# A minibinder for a Roseovarius Tat pathway signal sequence domain protein

The target was a Tat pathway signal sequence domain protein from Roseovarius, possibly a single domain of it.

Target sequence: MTASCGLRPCLVAAFFGAMTPALAEERTAPALALTLNSTETTEAGGCRLTFVLQNDLAAALERLVAEAVLFDAAGRVASLTLFDFGALPEGRPRVRQFDLAGQGCDGIGAVLINGIGTCDGAGIAPGACLAALRLASETHIEVTG

Starting binder: DLAREYLERAKALIAAIPPENVPPNTANPAQVVEHRLERFLERAERGEASDEDQEEFFRDQLELIEQQRGKIRLTAERQERILDLFERVRDAFQ

Folding the sequences together gives this model.
């Protein structure tokens, strides 16, 4: 009894064509990215927040304003404030800085984006900023919404 | 009427805060008070707010100011503007 099995033909090559789907990357929904990029304790004993914003809404924003709740390190509501990010050109990142008085950066536990107070721009529907908002933090201070 | 009562109490609390120098780009609750007034005034001037909306708005502003009173920092200019905005909101319903 010979141990020779019939050679499998190169039919395995037929699987090669079936396994190469064209993975065209689908464009996602419009996005408005807001990233807390860094923090710095100021000489006055406060905390400077540096945000990086990326407006991918397919239109310029003439003004973006967010209301924010600041939590202390114990998780208690410490203050309500406003971040006026100003104008945000389409597709180009912008950096905005805000000084929080009262405590250094270690005294801030989290930032909650509690709402969008202004989302103005030509061709920008009401509510578009909130719907497209994506939050991130590169720091110990969590940013949620 | 309750809307007038809430308005006058909110204005009195703002007027009682001593003005100070506030560095630019300093986040504080005064910015929220001013911004909410500006946005509501726009709605009222377009005829998109009822008398009930006005009462609720002034109640909510009074509550915000009371809760944040120790953290509100005002320049004289912002204080004057906030007081003027309260009057303009009321006048939109006259």
């Amino acid at each position: 009894m010979t141990a020779s099995c019939g050679l499998r033909p190169c039919l395995v090559a037929a699987f090669f064509g079936a396994m190469t789907p064209a993975l065209a990357e689908e464009r996602t929904a419009p996005a408005l990215a807001l990233t807390l990029n860094s923090t710095e304790t100021t000489e006055a004993g406060g905390c400077r927040l540096t945000f990086v914003l990326q407006n991918d809404l397919a239109a310029a924003l003439e003004r973006l304003v967010a209301e924010a709740v600041l939590f202390d390190a114990a998780g208690r509501v410490a203050s309500l404030t406003l971040f006026d990010f100003g104008a945000l050109p389409e597709g180009r990142p912008r950096v905005r800085q805000f000084d929080l008085a009262g405590q250094g950066c270690d005294g801030i536990g989290a930032v909650l984006i509690n709402g969008i107070g202004t989302c103005d721009g030509a061709g920008i529907a009401p509510g578009a900023c909130l719907a497209a908002l994506r939050l991130a933090s590169e720091t110990h201070i969590e940013v949620t919404g | 009427d309750l809307a007038r009562e809430y308005l006058e109490r909110a204005k009195a609390l703002i007027a009682a805060i001593p003005p100070e120098n506030v560095p630019p780009n300093t986040a504080n609750p005064a910015q929220v008070v001013e911004h909410r007034l500006e946005r509501f005034l726009e709605r009222a001037e377009r005829g998109e707010a009822s008398d009930e909306d006005q009462e609720e708005f002034f109640r909510d502003q009074l509550e915000l100011i009371e809760q944040q009173r120790g953290k509100i920092r005002l320049t004289a200019e912002r204080q004057e503007r906030i007081l003027d905005l309260f009057e303009r909101v009321r006048d939109a319903f006259q």

All structures and binding effects described here were computed, not measured.

## Helix 2 and the target's strands

In the first trial, the binder replacement His35Asn sharply reduced predicted binding. His35 had packed against the target's Val65, Leu82 and Gly117 and hydrogen-bonded to Thr118 and the Gly117 backbone. Asparagine kept only the Leu82 contact, probably because it was too small to span this patch. The binder's Lys71 also lost its hydrogen bond to the target's Ala78 backbone.

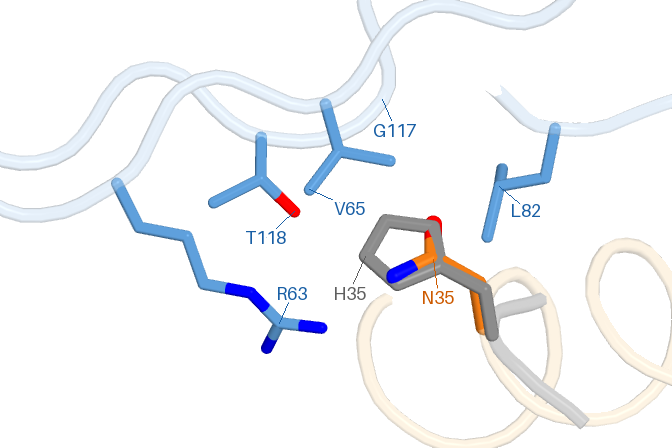
His35Asn near the target's Val65, Leu82, Gly117 and Thr118, with the old side chain gray, the new one orange and target residues blue. In every panel, a dashed line is a polar contact in that particular model; only those that persist from model to model count as bonds in the text.

Given Val32Ala, also in helix 2, the model expected diminished binding. Valine had rested on the target's Leu80, Thr81 and Leu82, whereas alanine only grazed the surface. A lone methyl group likely covered too little of this greasy patch, so the starting design remained the running best.

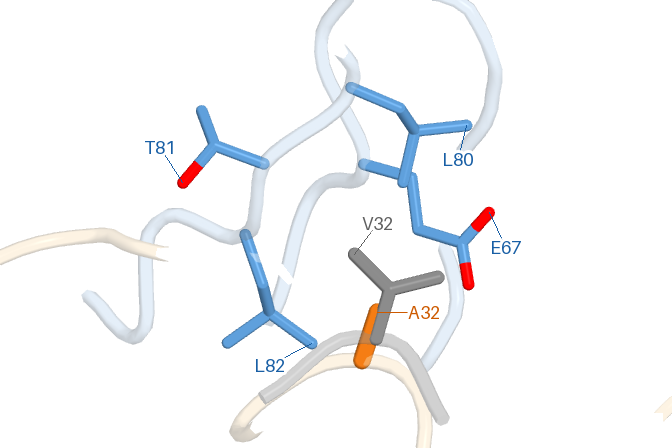
Val32Ala beside the target's Leu80, Thr81 and Leu82.

Predicted engagement of the target intensified with Gln31Asp, which became the running best. Both side chains packed on the target's Leu82. The binder's Asn25 switched its backbone hydrogen bond from the target's Asp99 to Ala101, while binder residues Ala27 and Asn28 lost backbone hydrogen bonds. These contacts did not readily explain the gain.

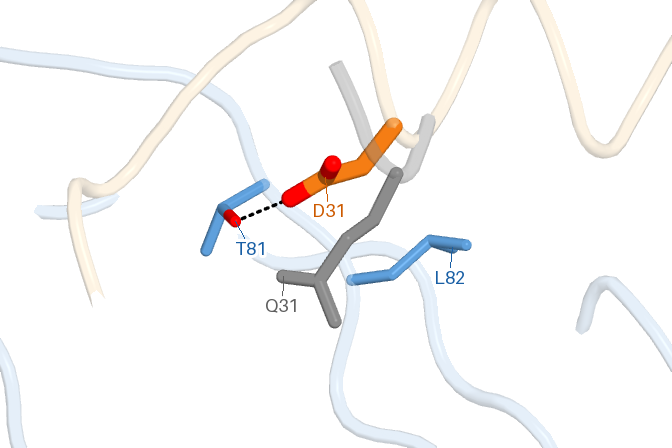
Gln31Asp beside the target's Thr81 and Leu82.

## The loop before helix 2, and position 35

Ala27Thr + His35Tyr boosted predicted binding, and both were carried forward. In the loop, Ala27 had contacted the target's Ser79 and Thr81. Threonine, offering both a hydroxyl and a methyl, hydrogen-bonded to Thr81 and the Leu82 backbone, packed on Phe83 and Phe98, and paired backbones with Asp99, as the binder's Asn25 did again. Tyr35 preserved histidine's contacts and added hydrogen bonds to the target's Gly117 and Thr118 backbones. This trial could not divide the credit.

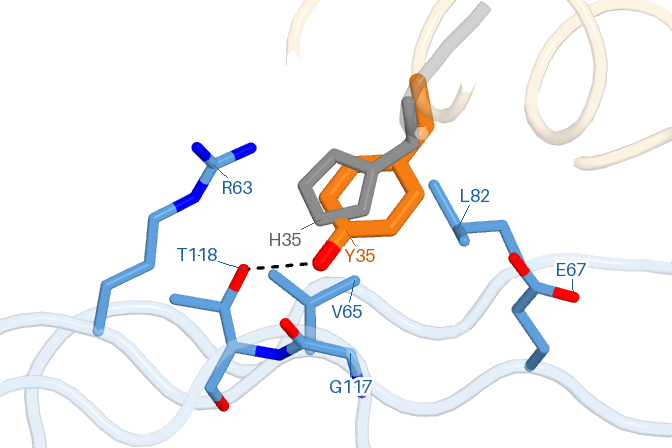
His35Tyr near the target's Val65, Leu82, Gly117 and Thr118.

## Helix 3 and the periphery

Given Asp1Asn + Lys71Asn + Arg73Ile, the model expected improved binding, and all three joined the running best. Asn71 in helix 3 kept lysine's hydrogen bond to the target's Ala78 backbone but no longer packed on Ser79. Ile73, in a loop, just brushed the target's Ala101, and position 1 stayed out of contact. The contacts offered no clear reason for the improvement.

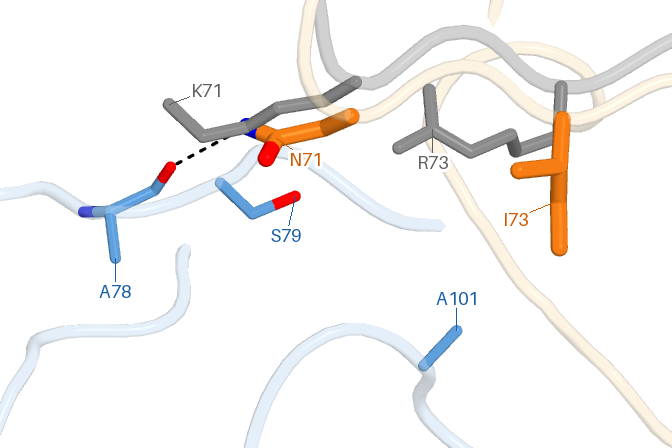
Lys71Asn and Arg73Ile with the target's Ala78, Ser79 and Ala101.

Modelled engagement persisted essentially unchanged with Phe58Leu + Asp84Glu. These conservative replacements lay in helices 3 and 4, and neither position contacted the target steadily before or after. They were not kept.

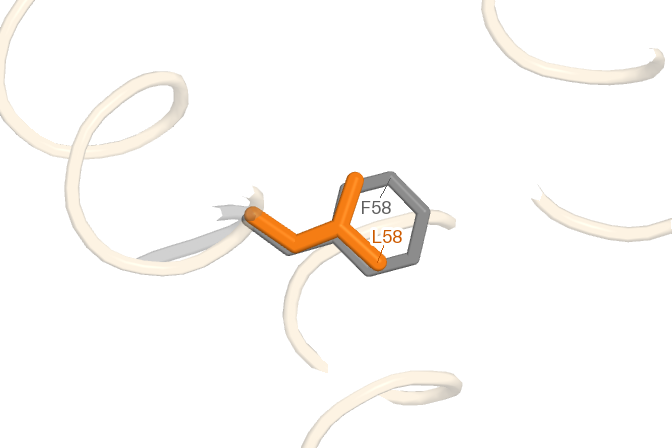
Phe58Leu, with no target residue close enough to draw.

Tyr35His + Asp60Asn + Asn71Lys scarcely altered predicted binding, leaving the running best in place. His35 retained the packing and the hydrogen bond to the target's Thr118, though not tyrosine's backbone bonds. Lys71 regained the target's Ser79, position 60 made no steady contact, and the binder's Arg39 formed a salt bridge with the target's Asp120. Histidine thus looked a workable alternative at position 35, although the other changes could have masked a cost.

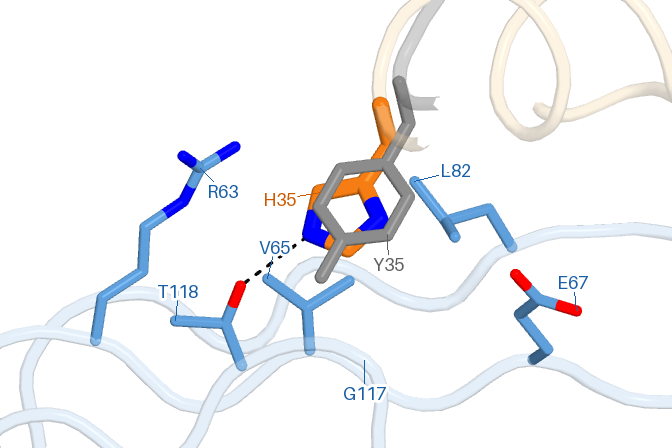
Tyr35His near the target's Val65, Leu82, Gly117 and Thr118.

## The loop along Asp99, and the neighbouring helices

Given Asn25Ser + Leu64Lys, the model expected weaker binding. Ser25 kept the backbone pairing with the target's Asp99 and even added a hydrogen bond to that residue. Position 64 in helix 3 only skimmed the target's Leu80 in either form. Placing a charge near that leucine may have been costly, but no lost contact accounted for the decline.

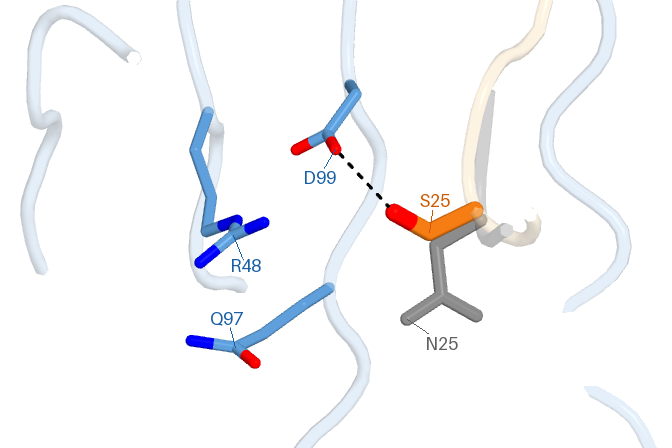
Asn25Ser near the target's Gln97 and Asp99.

Predicted engagement waned with Thr27Ile + Arg39Gly + Ile73Val. Isoleucine packed more widely, reaching the target's Leu100, but had no hydroxyl to bond with Thr81 and the Leu82 backbone. Gly39 gave up arginine's hydrogen bond to the target's Gly117 backbone, and Val73 no longer reached Ala101. Lost polar contacts were a plausible cause, as was glycine's tendency to loosen a helix.

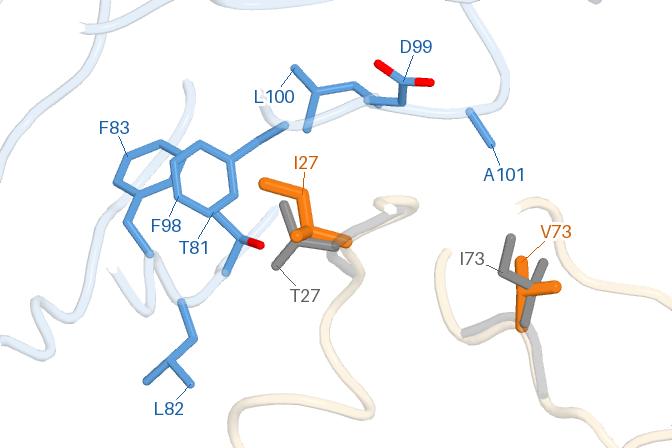
Thr27Ile and Ile73Val with the target's Thr81, Phe83, Phe98, Leu100 and Ala101.

Asp31Gly + Tyr35Met + Arg36Gln, all in helix 2, greatly reduced predicted binding. Gly31 hardly reached the target's Leu82, and Gln36 lost arginine's salt bridge to Glu67. Methionine still packed on the target's Val65 and Leu82 but made none of tyrosine's hydrogen bonds. Hydrophobic contact alone may have been insufficient there, though any of the three could have contributed.

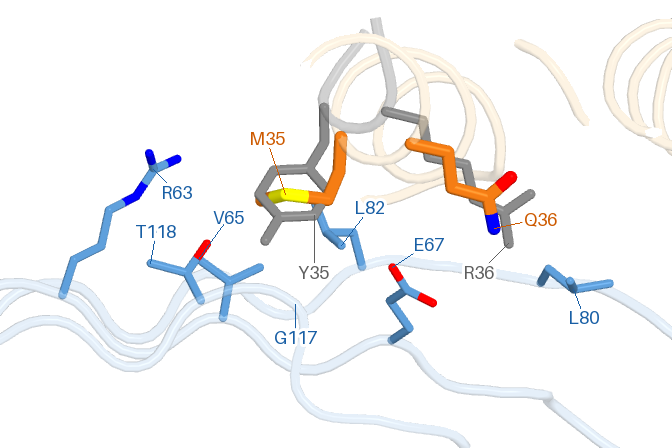
Tyr35Met and Arg36Gln with the target's Val65, Glu67, Leu82 and Thr118.

Given Asn25Asp + Pro29Phe + Gln68Asn, the model expected much weaker binding. Phe29, early in helix 2, gained packing on the target's Leu80. However, the shorter Asn68 in helix 3 lost glutamine's packing on Ser79 and Leu80 and its hydrogen bond to the Leu80 backbone. Asp25 stopped pairing with the target's Asp99, perhaps through like-charge repulsion, and the binder's Thr27 shifted from the target's Thr81 and Leu82 toward Leu100 and Ala101.

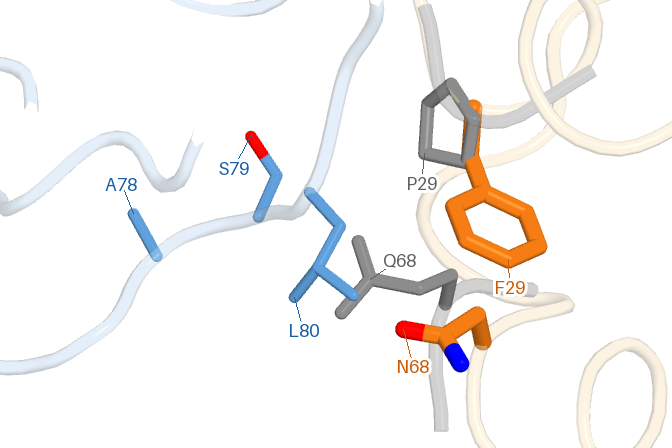
Gln68Asn and Pro29Phe near the target's Ser79 and Leu80.

## Around the target's Ala78, Glu67 and Leu80

Modelled engagement held roughly steady with Ala16Ser + Arg39Gln + Asn71His, and none was adopted. His71 maintained the hydrogen bond to the target's Ala78 backbone and packed on Ala78 and Ser79. Gln39 lost the bond to the target's Gly117, suggesting that it was dispensable in this combination. Position 16 in helix 1 made no steady contact.

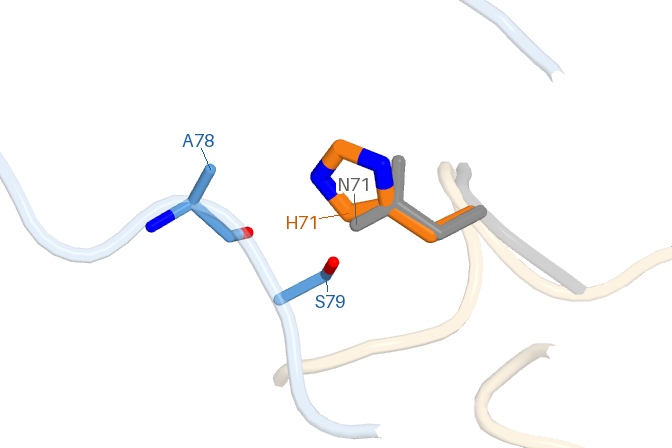
Asn71His beside the target's Ala78 and Ser79.

Arg36Gln + Asn71Phe lowered predicted binding. Gln36 traded the salt bridge with the target's Glu67 for a hydrogen bond. Phe71 packed on the target's Ala78 and Ser79 but, unlike lysine, asparagine or histidine, had no side-chain donor for the Ala78 backbone. Either loss could have mattered.

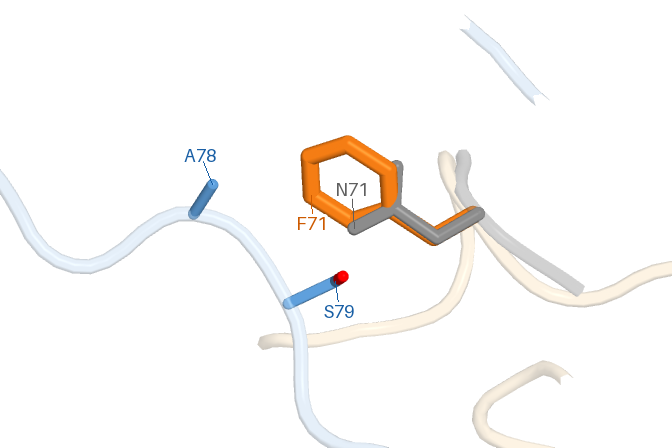
Asn71Phe beside the target's Ala78 and Ser79.

Given Val32Leu, the model expected essentially unaltered binding, so valine stayed. Leucine kept the packing on the target's Leu80 and Thr81 and exchanged Leu82 for Glu67. Set beside the alanine result, this suggested that the site needed hydrophobic bulk but allowed some freedom in shape.

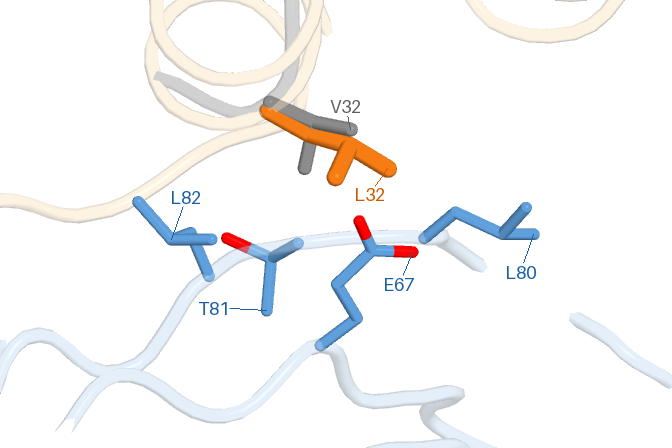
Val32Leu with the target's Glu67, Leu80, Thr81 and Leu82.

## The loop, helix 2 and position 68

Predicted engagement waned with Pro24His + Asn25His + Gln68Ser. Position 24 still only brushed the target's Asp99, and His25 retained the backbone pairing with it. The clearest change was that serine, much shorter than glutamine, lost steady contact with the target's Ser79 and Leu80. That made position 68 a likely but unproven cause.

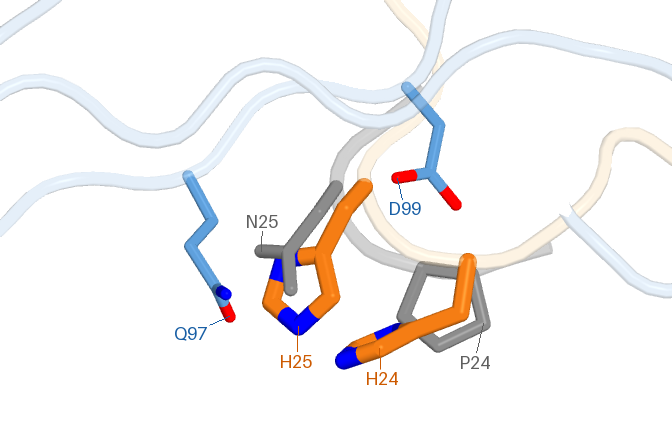
Asn25His and Pro24His near the target's Gln97 and Asp99.

Asn25Asp + Asn28Tyr + Pro29Ser cut predicted binding severely. The model could not place this variant reliably, so its contacts were unknown. Previously, the backbones of Asn25 and Asn28 had bonded to the target's Asp99 and Thr81, respectively. An acid near Asp99, a bulky tyrosine and the loss of a rigid proline might each have disturbed that arrangement.

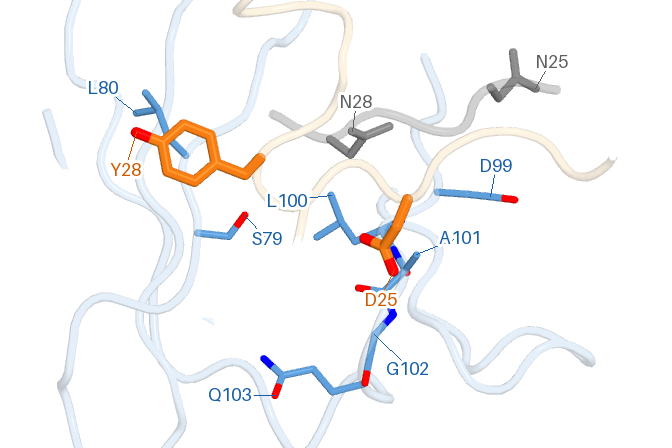
Asn28Tyr and Asn25Asp, laid onto the earlier design's pose, near the target's Ser79, Leu80 and Asp99.

Given Pro29Met + Val32Asp + Gln68Ser, the model expected far poorer binding and again found no trustworthy pose. Asp32 would have put a charge where valine met the target's Leu80 and Leu82, close to the acidic Glu67. Ser68 probably could not reach Leu80 either, but these explanations remained inferences.

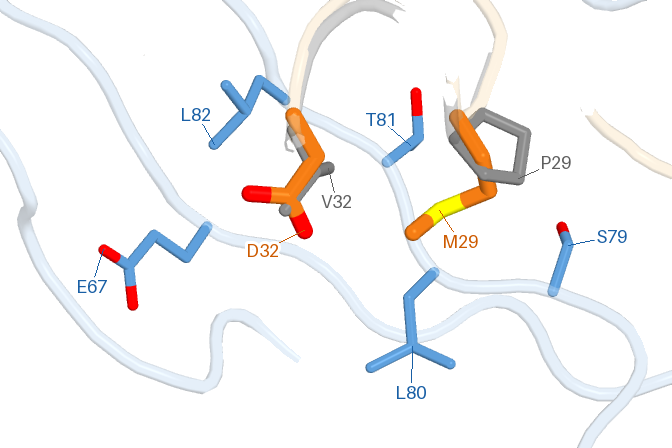
Val32Asp and Pro29Met near the target's Glu67, Leu80 and Leu82.

Modelled engagement fell steeply with Val32Leu + Tyr35Trp + Gln68Asn. Leu32 packed well and had been tolerated alone. Trp35 kept tyrosine's packing but lost its hydrogen bonds to the target's Gly117 and Thr118, while Asn68 kept the Leu80 backbone bond but lost its packing. The binder's Thr27 also lost its side-chain hydrogen bonds. The larger ring may have displaced the binder, though it was never tested alone.

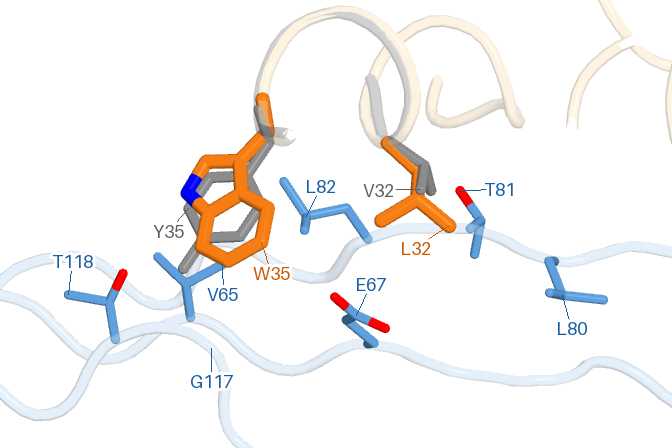
Tyr35Trp and Val32Leu with the target's Val65, Leu80, Leu82, Gly117 and Thr118.

## The whole interface

The best design overall carried Asp1Asn + Ala27Thr + Gln31Asp + His35Tyr + Lys71Asn + Arg73Ile. It was predicted to bind far better than the starting design, with a confidently modelled interface.

Final binder: NLAREYLERAKALIAAIPPENVPPNTTNPADVVEYRLERFLERAERGEASDEDQEEFFRDQLELIEQQRGNIILTAERQERILDLFERVRDAFQ

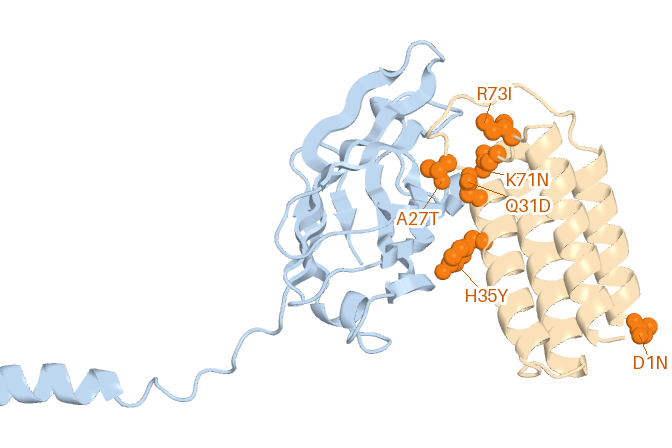
The final complex, with the target pale blue, the binder pale orange and side chains that differ from the start as orange spheres.

The predictions favored a binder that covered the target's hydrophobic strand surface while hydrogen-bonding to its exposed backbone. The clearest evidence, from single replacements, concerned helix 2. Position 32 suited valine or leucine against the target's Leu80 and Thr81, and position 31 did better with aspartate than glutamine. Position 35 suited tyrosine or histidine, rings that packed on the target's Val65 and Leu82 while bonding to Thr118.

Combined replacements pointed less firmly to other preferences: Thr27 between the target's Thr81 and Phe98, a loop backbone paired with Asp99, Arg36 opposite Glu67, Gln68 reaching Leu80, and a hydrogen-bond donor at position 71 for the Ala78 backbone.

The predictions argued against alanine at binder position 32 and asparagine at 35. They also disfavored, though only in combinations, acids at 25 or 32, methionine or tryptophan at 35, replacing Pro29 and shortening Gln68.